The target is a putative transcriptional regulator from Escherichia coli, possibly a single domain of it.

Target sequence: MKKIAILITDDISAFHLSVPLAIFADIIPDHSLFNVVLCSVQGKTIKTSHGMHITPEYDLSVLRTADMVIVPFWPSPDIVPEPQLTEALREAAQHNATIVGLCLGAYALAYSGLLDARNASTHWLYESDFQSRFPNTHLDMNALYVADDNIITSAGTGAGMDCCLYLVRSCTGAILPIR

Starting minibinder sequence: SPESFFNIVLKYRKKMLIVAGGRSELTQVAGDMLEKATAKIEKEGVKKYSDEEIEKYFEDVFEDYLKKVEEILSN

The two are predicted to dock like this:
């Protein structure tokens, strides 16, 4: 059983949060495949952009034992992650967890140094900004998602859903039925 | 309510993913339509609408998605 840790942050939209939850927790009926958990910096309660309050079960310590870490959202290109988040993401990557940045979540990976000299993708509207901030990242804006070793990034909108479906196939080695 | 809205978004994402059946073009259309529908309700404010109005709105979005799927598969 794979432990999938989803990082939640203030202002996450219902759209972005529902992507990994729908695929890893909701659409896959066999709970023996995935253990999906939520985390936030210091385990703090977050407020979604539509007004829901979520107190996650975990703080960032869960990233040390997760098989996959998903950053489904990032509030803005100019917001730099807290050092404890970048440190936790780097540590997880060093322990061979799969690190996933969906859409603007790629910014959190980039700020952590995880995309240095790697191929990556992000939201198409942010290509120029991303390239100016992280000139060592090799953006592929023609791909829905990019897997570079254990670091995976996706473009925006529906690309995050395709990325998560790819990740399910990678974990299971098979096409899973959708219920 | 905000909780009901989130559950409705999850419900209709699952419905669209079942229809898409792993086909990337259909998944992309689903993502685009769902993102726009979700953003519209969030921008206007979830509390402006009853849960029943939100559910009806997403059911209509899903019906439009099915029409687009039919067009894509016909060509």
């Amino acid at each position: 059983m794979k432990k999938i840790a989803i990082l939640i942050t203030d202002d996450i939209s219902a759209f972005h949060l529902s992507v990994p939850l729908a695929i890893f927790a909701d659409i896959i009926p066999d709970h023996s495949l995935f253990n999906v958990v939520l985390c936030s910096v210091q385990g703090k309660t977050i407020k979604t952009s539509h007004g829901m309050h979520i107190t996650p079960e975990y703080d960032l310590s869960v990233l040390r034992t997760a098989d996959m870490v998903i950053v489904p959202f990032w509030p803005s290109p100019d917001i730099v992650p807290e050092p404890q988040l970048t440190e936790a993401l780097r540590e997880a990557a060093q322990h061979n967890a799969t690190i996933v940045g969906l859409c603007l979540g790629a910014y959190a990976l980039a700020y952590s140094g995880l995309l240095d000299a790697r191929n990556a993708s992000t939201h198409w509207l942010y290509e120029s900004d991303f390239q100016s901030r992280f000139p060592n990242t090799h953006l592929d804006m023609n791909a829905l998602y990019v897997a570079d070793d254990n670091i995976i990034t996706s473009a925006g909108t529906g690309a995050g859903m395709d990325c998560c479906l790819y990740l399910v196939r990678s974990c299971t080695g098979a096409i899973l039925p959708i219920r | 309510s905000p909780e009901s809205f989130f559950n409705i978004v999850l419900k209709y994402r699952k419905k669209m993913l079942i229809v898409a059946g792993g086909r990337s073009e259909l998944t992309q259309v689903a993502g685009d339509m769902l993102e726009k529908a979700t953003a519209k309700i969030e921008k206007e404010g979830v509390k402006k609408y009853s849960d029943e109005e939100i559910e009806k709105y997403f059911e209509d979005v899903f019906e439009d998605y099915l029409k687009k799927v039919e067009e894509i598969l016909s060509n």

Every structure and every verdict on binding here comes from computation, not from experiment.

Thr27, in the binder's second helix, rests against the target's Met161 and Asp162. If I may ask, does Thr27Ile weaken the predicted hold on the target? No, the modelled hold becomes far firmer, and this candidate becomes the working design. Isoleucine meets the same residues, while binder Ile18 slips off target Arg179 and binder Thr38 off target Ala14. Trading a hydroxyl for a longer hydrocarbon branch probably gives the methionine a better nonpolar partner.

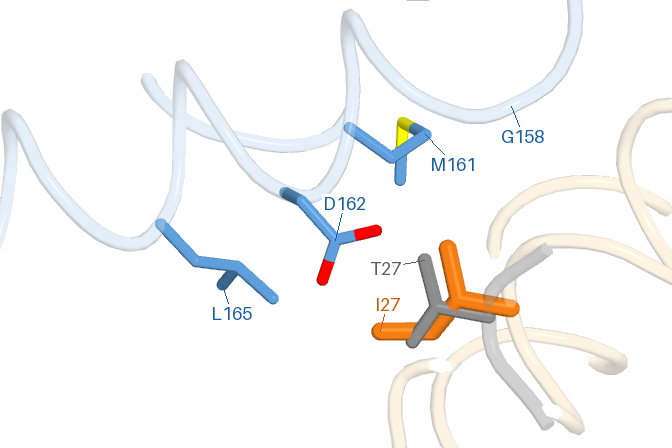
Thr27Ile beside target Gly158, Met161, Asp162 and Leu165, with the old side chain gray, the new one orange and the target's residues blue. Dashes in these pictures mark polar contacts in a single prediction; the text goes by what most predictions agree on, which may be fewer bonds.

The binder's new Ile27 now lies against target Met161 and Asp162. How does Ile27Val change predicted affinity? It probably lowers it a great deal, so isoleucine stays. Valine keeps the same neighbours, but it is a carbon shorter, about the size of threonine. Being nonpolar seems insufficient here: the side chain likely needs isoleucine's reach as well.

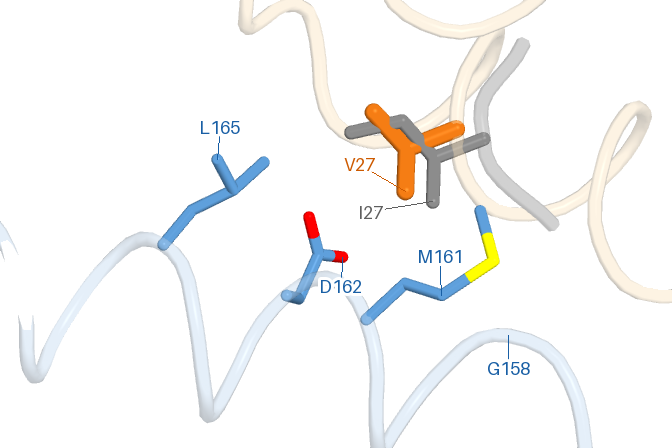
Ile27Val near target Gly158, Met161, Asp162 and Leu165.

At the start of the binder's first helix, Pro2 nestles against target His50, Gly51 and Met52, with a backbone hydrogen bond to His50. What is your call on Pro2Trp: keep, cut, or indifferent? Cut; predicted binding is far worse. Tryptophan touches only Met52, and the hydrogen bond is gone. Binder Phe5 also loses target Ala14, and binder Phe6 loses His50. The bulky ring probably cannot sit where compact proline does, and unsettles this end of the helix.

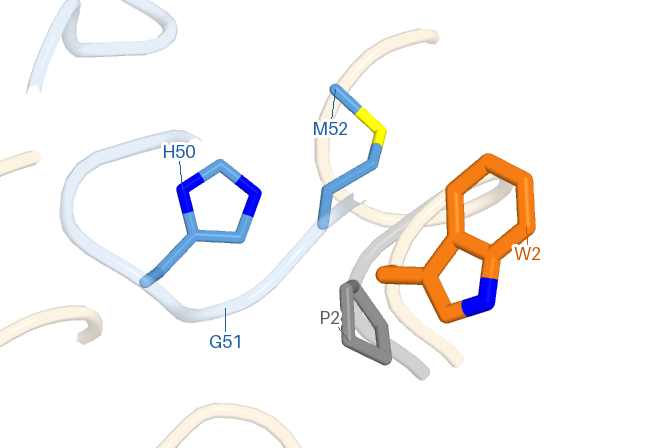
Pro2Trp with target His50, Gly51 and Met52.

Next door, binder Glu3 leans on target Met52. Does Glu3Leu loosen the modelled grip? Yes, the predicted hold is reduced, and Glu3 stays. Leucine still touches Met52 and finds no other partner, so the contacts do not explain the decline. A nearby methionine is no guarantee that a greasier side chain will help.

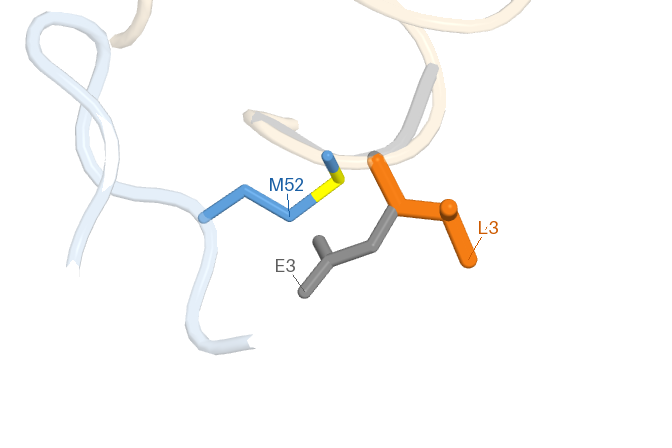
Glu3Leu next to target Met52.

Gly31, in the binder's second helix, only grazes target Phe15, Thr157 and Gly158. What does Gly31Tyr do to expected affinity? It probably lowers it sharply, and the edit is dropped. The candidate has no reliably predicted placement on the target, so there are no new contacts to trust. Glycine may be what lets the helix approach so closely, leaving too little room for an aromatic ring.

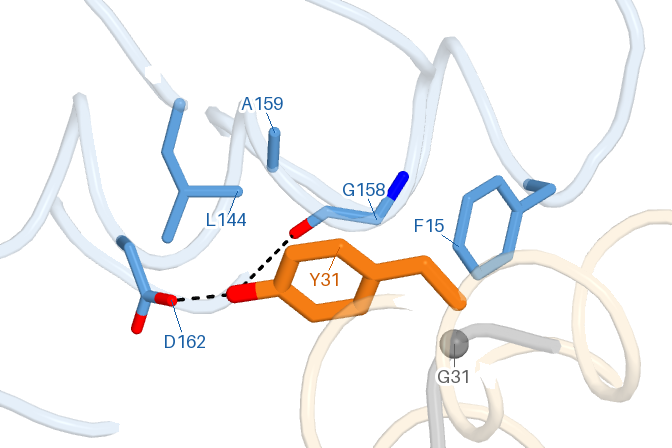
Gly31Tyr with target Phe15, Leu144, Gly158, Ala159 and Asp162.

Back to binder Pro2, with its backbone bond to target His50 and its seat along His50, Gly51 and Met52. Would you keep Pro2Leu, cut it, or shrug? Cut it; binding is predicted to be much worse. The modelling cannot settle on how this candidate docks. Leucine is nonpolar like proline, so the likely loss is the small, rigid ring, which also suits the first turn of a helix.

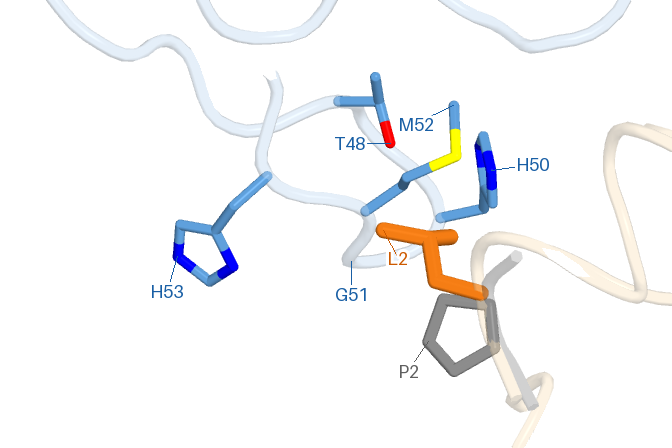
Pro2Leu, laid onto the earlier design's pose, with target Thr48, His50, Gly51, Met52 and His53.

Phe6, in the binder's first helix, sits among the target's Ala14, Leu17, Ser18, Leu21, His50 and Met52. Does Phe6Tyr reduce the computed hold? Yes, greatly, so phenylalanine remains. Tyrosine loses Leu21, and binder Leu10 loses Ser18. Binder Thr38 and Glu42 pick up target Ala14 and Ser13 respectively, without making up for it. The added hydroxyl gains no hydrogen bond to the target and is probably unwelcome in this largely nonpolar pocket.

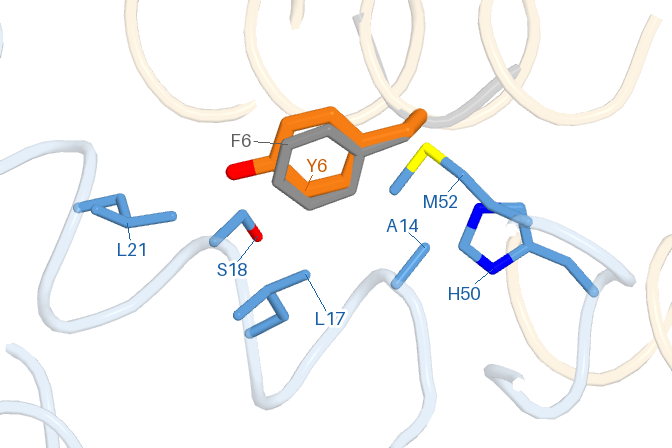
Phe6Tyr among target Ala14, Leu17, Ser18, Leu21, His50 and Met52.

On the second helix, binder Glu35 lies against target Phe15. Which way does Glu35Thr move predicted affinity? Probably far down, and the edit is discarded. No dependable arrangement of the complex emerges, so any reason is tentative. Threonine is shorter and branches close to the backbone, so it may both fall short of the ring and suit the helix less well.

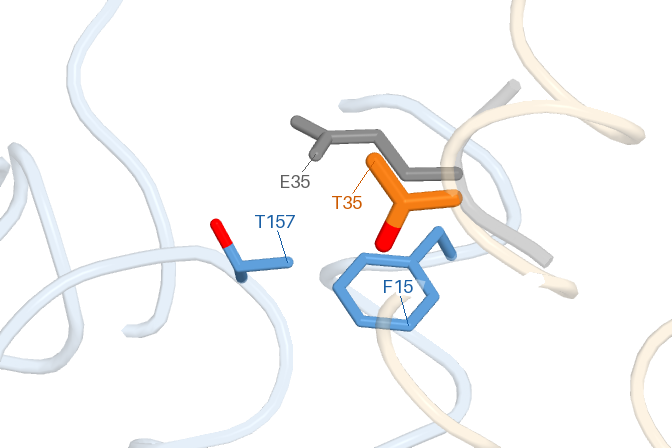
Glu35Thr near target Phe15 and Thr157.

Binder Pro2 still lines target His50, Gly51 and Met52, its backbone bonded to His50. Keep, cut, or indifferent on Pro2Ser? Cut; modelled binding worsens, though less than with tryptophan or leucine. Serine preserves the backbone bond, adds another to the backbone of His50, and stays against Gly51 and Met52, while binder Glu42 gains target Ser13. Yet serine no longer packs against His50. A small residue apparently fits, but an extra hydrogen bond seems a poor substitute for proline's ring.

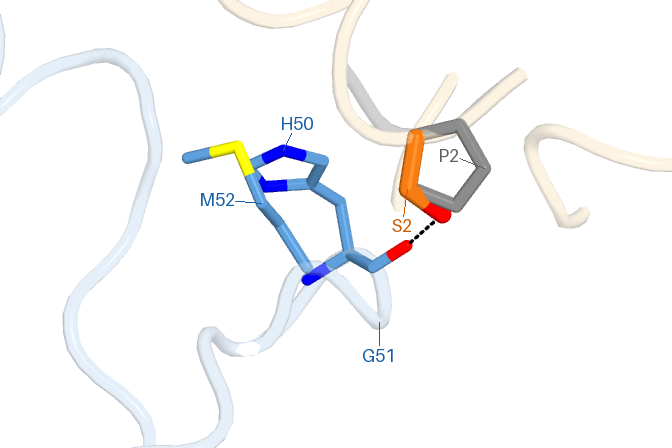
Pro2Ser with target His50, Gly51 and Met52.

Gln28, in the binder's second helix, touches target Gly158 and hydrogen-bonds to its backbone and to target Asp162. Might Gln28Gly weaken the predicted hold? No, it is about the same, and the working design keeps Gln28. Glycine gives up those bonds and merely brushes target Thr157 and Gly158. Perhaps the bonds only just repay the cost of taking their polar groups out of water.

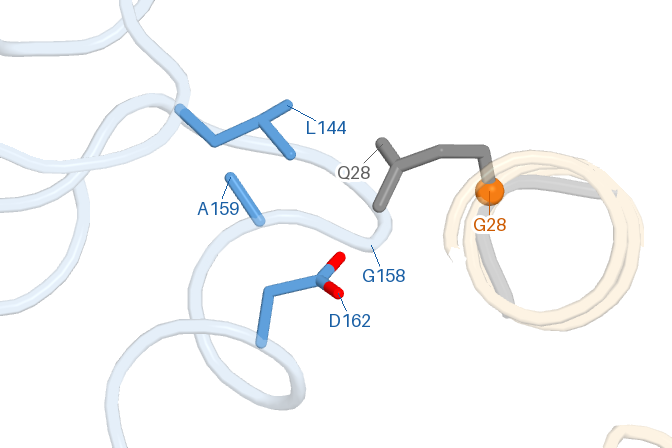
Gln28Gly near target Leu144, Gly158, Ala159 and Asp162.

The binder's Leu17, on the first helix, meets the target's Ile27 and Met161. How does Leu17Phe affect computed affinity? It probably lowers it, so leucine stays. Phenylalanine keeps those partners and adds target Ile23, Leu165 and Ile178, while binder Thr38 gains target Ala14 and binder Glu42 gains target Ser13. The wider contact does not explain a worse result; possibly the rigid ring fits awkwardly among these aliphatic side chains.

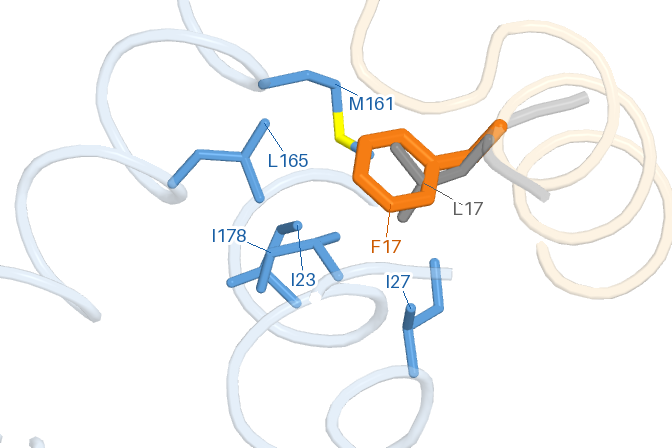
Leu17Phe among target Ile23, Ile27, Met161, Leu165 and Ile178.

Arg13, also on the binder's first helix, stretches across target Phe15, Ser18, Val19, Ala22 and Met161, hydrogen-bonding to Ser18 and the backbone of Phe15. What is the verdict on Arg13Leu: keep, cut, or indifferent? Keep; predicted binding improves, and this candidate becomes the working design, with Ile27 carried along. Leucine contacts Ser18, Val19 and Met161 without those bonds. Elsewhere, binder Glu35 gains a hydrogen bond to target His16 and contact with Thr157, binder Glu42 reaches target Ser13, and binder Pro2 loses its backbone bond to target His50. This mostly nonpolar patch probably prefers leucine to a buried charge, though the shifts elsewhere may contribute.

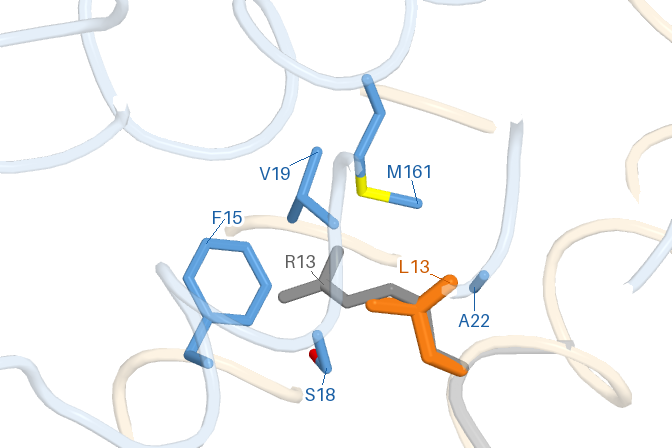
Arg13Leu with target Phe15, Ser18, Val19, Ala22 and Met161.

In this working design, binder Gly31 skims target Phe15, Thr157, Gly158 and Met161. Does Gly31Phe reduce the expected hold? Yes, by a wide margin, and glycine stays. The ring presses against target Phe15, Val19, Gly158 and Met161. Binder Pro2 regains its bond to target His50, binder Leu13 reaches Ala22, and binder Glu35 bonds to Thr157. But binder Leu17 loses target Ile23, binder Ile27 loses Asp162, and binder Gln28 loses its bond to the backbone of Ala159. The ring probably acts as a wedge, and since tyrosine also fares badly, bulk is the likely problem.

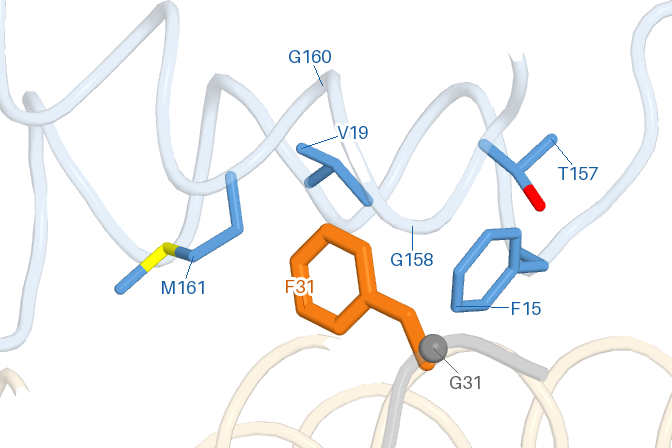
Gly31Phe with target Phe15, Val19, Thr157, Gly158, Gly160 and Met161.

Binder Leu17 now rests on target Ile23 and Met161. How does Leu17Met change predicted affinity? It probably leaves it about unchanged, so leucine is retained. Methionine extends to the target's Ile27 and Leu165 as well, and binder Thr38 gains target Ala14. A flexible chain seems to fit where phenylalanine does not, but touching more residues brings no evident benefit.

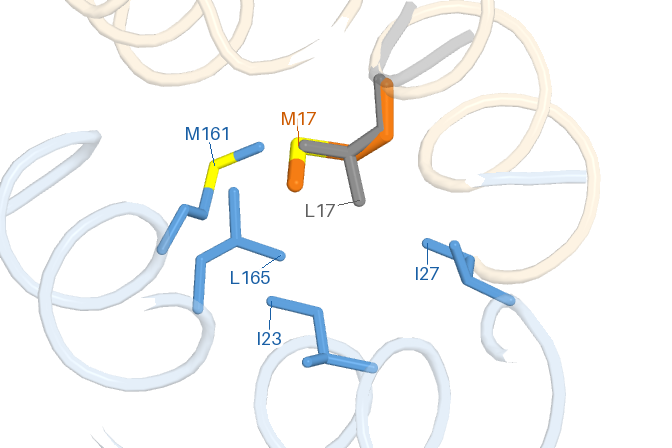
Leu17Met among target Ile23, Ile27, Met161 and Leu165.

Binder Glu3 still leans on target Met52. Where do you stand on Glu3Ser: keep, cut, or indifferent? Indifferent; modelled binding is essentially flat, and Glu3 remains. Serine scarcely reaches Met52, which suggests that neither this contact nor the charge matters much. Given the decline with leucine, the position may simply prefer a polar residue.

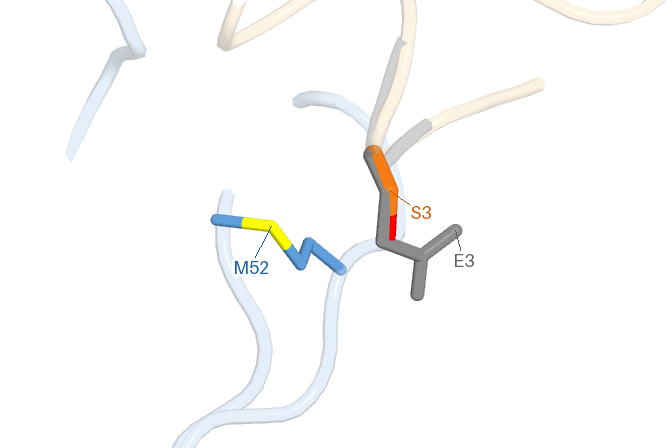
Glu3Ser next to target Met52.

The best design overall is Arg13Leu/Thr27Ile, with a confidently modelled interface and far better predicted binding than the start.

Final sequence: SPESFFNIVLKYLKKMLIVAGGRSELIQVAGDMLEKATAKIEKEGVKKYSDEEIEKYFEDVFEDYLKKVEEILSN

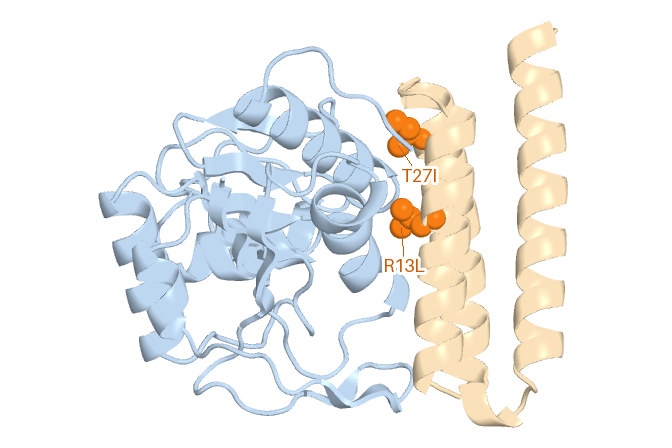
The whole final complex, with the target pale blue, the binder pale orange and the side chains changed from the start shown as orange spheres.

So what does this target want from a binder? The predictions favor well-fitted nonpolar side chains around the target's Met161: isoleucine at binder position 27, leucine at 13, and leucine or methionine at 17. Around the target's His50 and Met52, they favor proline at binder position 2 and phenylalanine at 6. Along the target's Phe15, they favor glycine at binder position 31 and glutamate at 35. Binder position 3 tolerates serine, and 28 can lose its hydrogen bonds at little predicted cost. The final model also has binder Lys14 in a salt bridge with target Asp26, and binder Glu42 hydrogen-bonded to target Ala14, Ser49 and His50, though no candidate tests either.

The predictions count against aromatic rings at binder positions 2, 17 and 31, leucine or serine at 2, leucine at 3, a ring hydroxyl at 6, and the shorter valine at 27 or threonine at 35. Above all, they favor a snug fit over merely adding contacts or hydrogen bonds.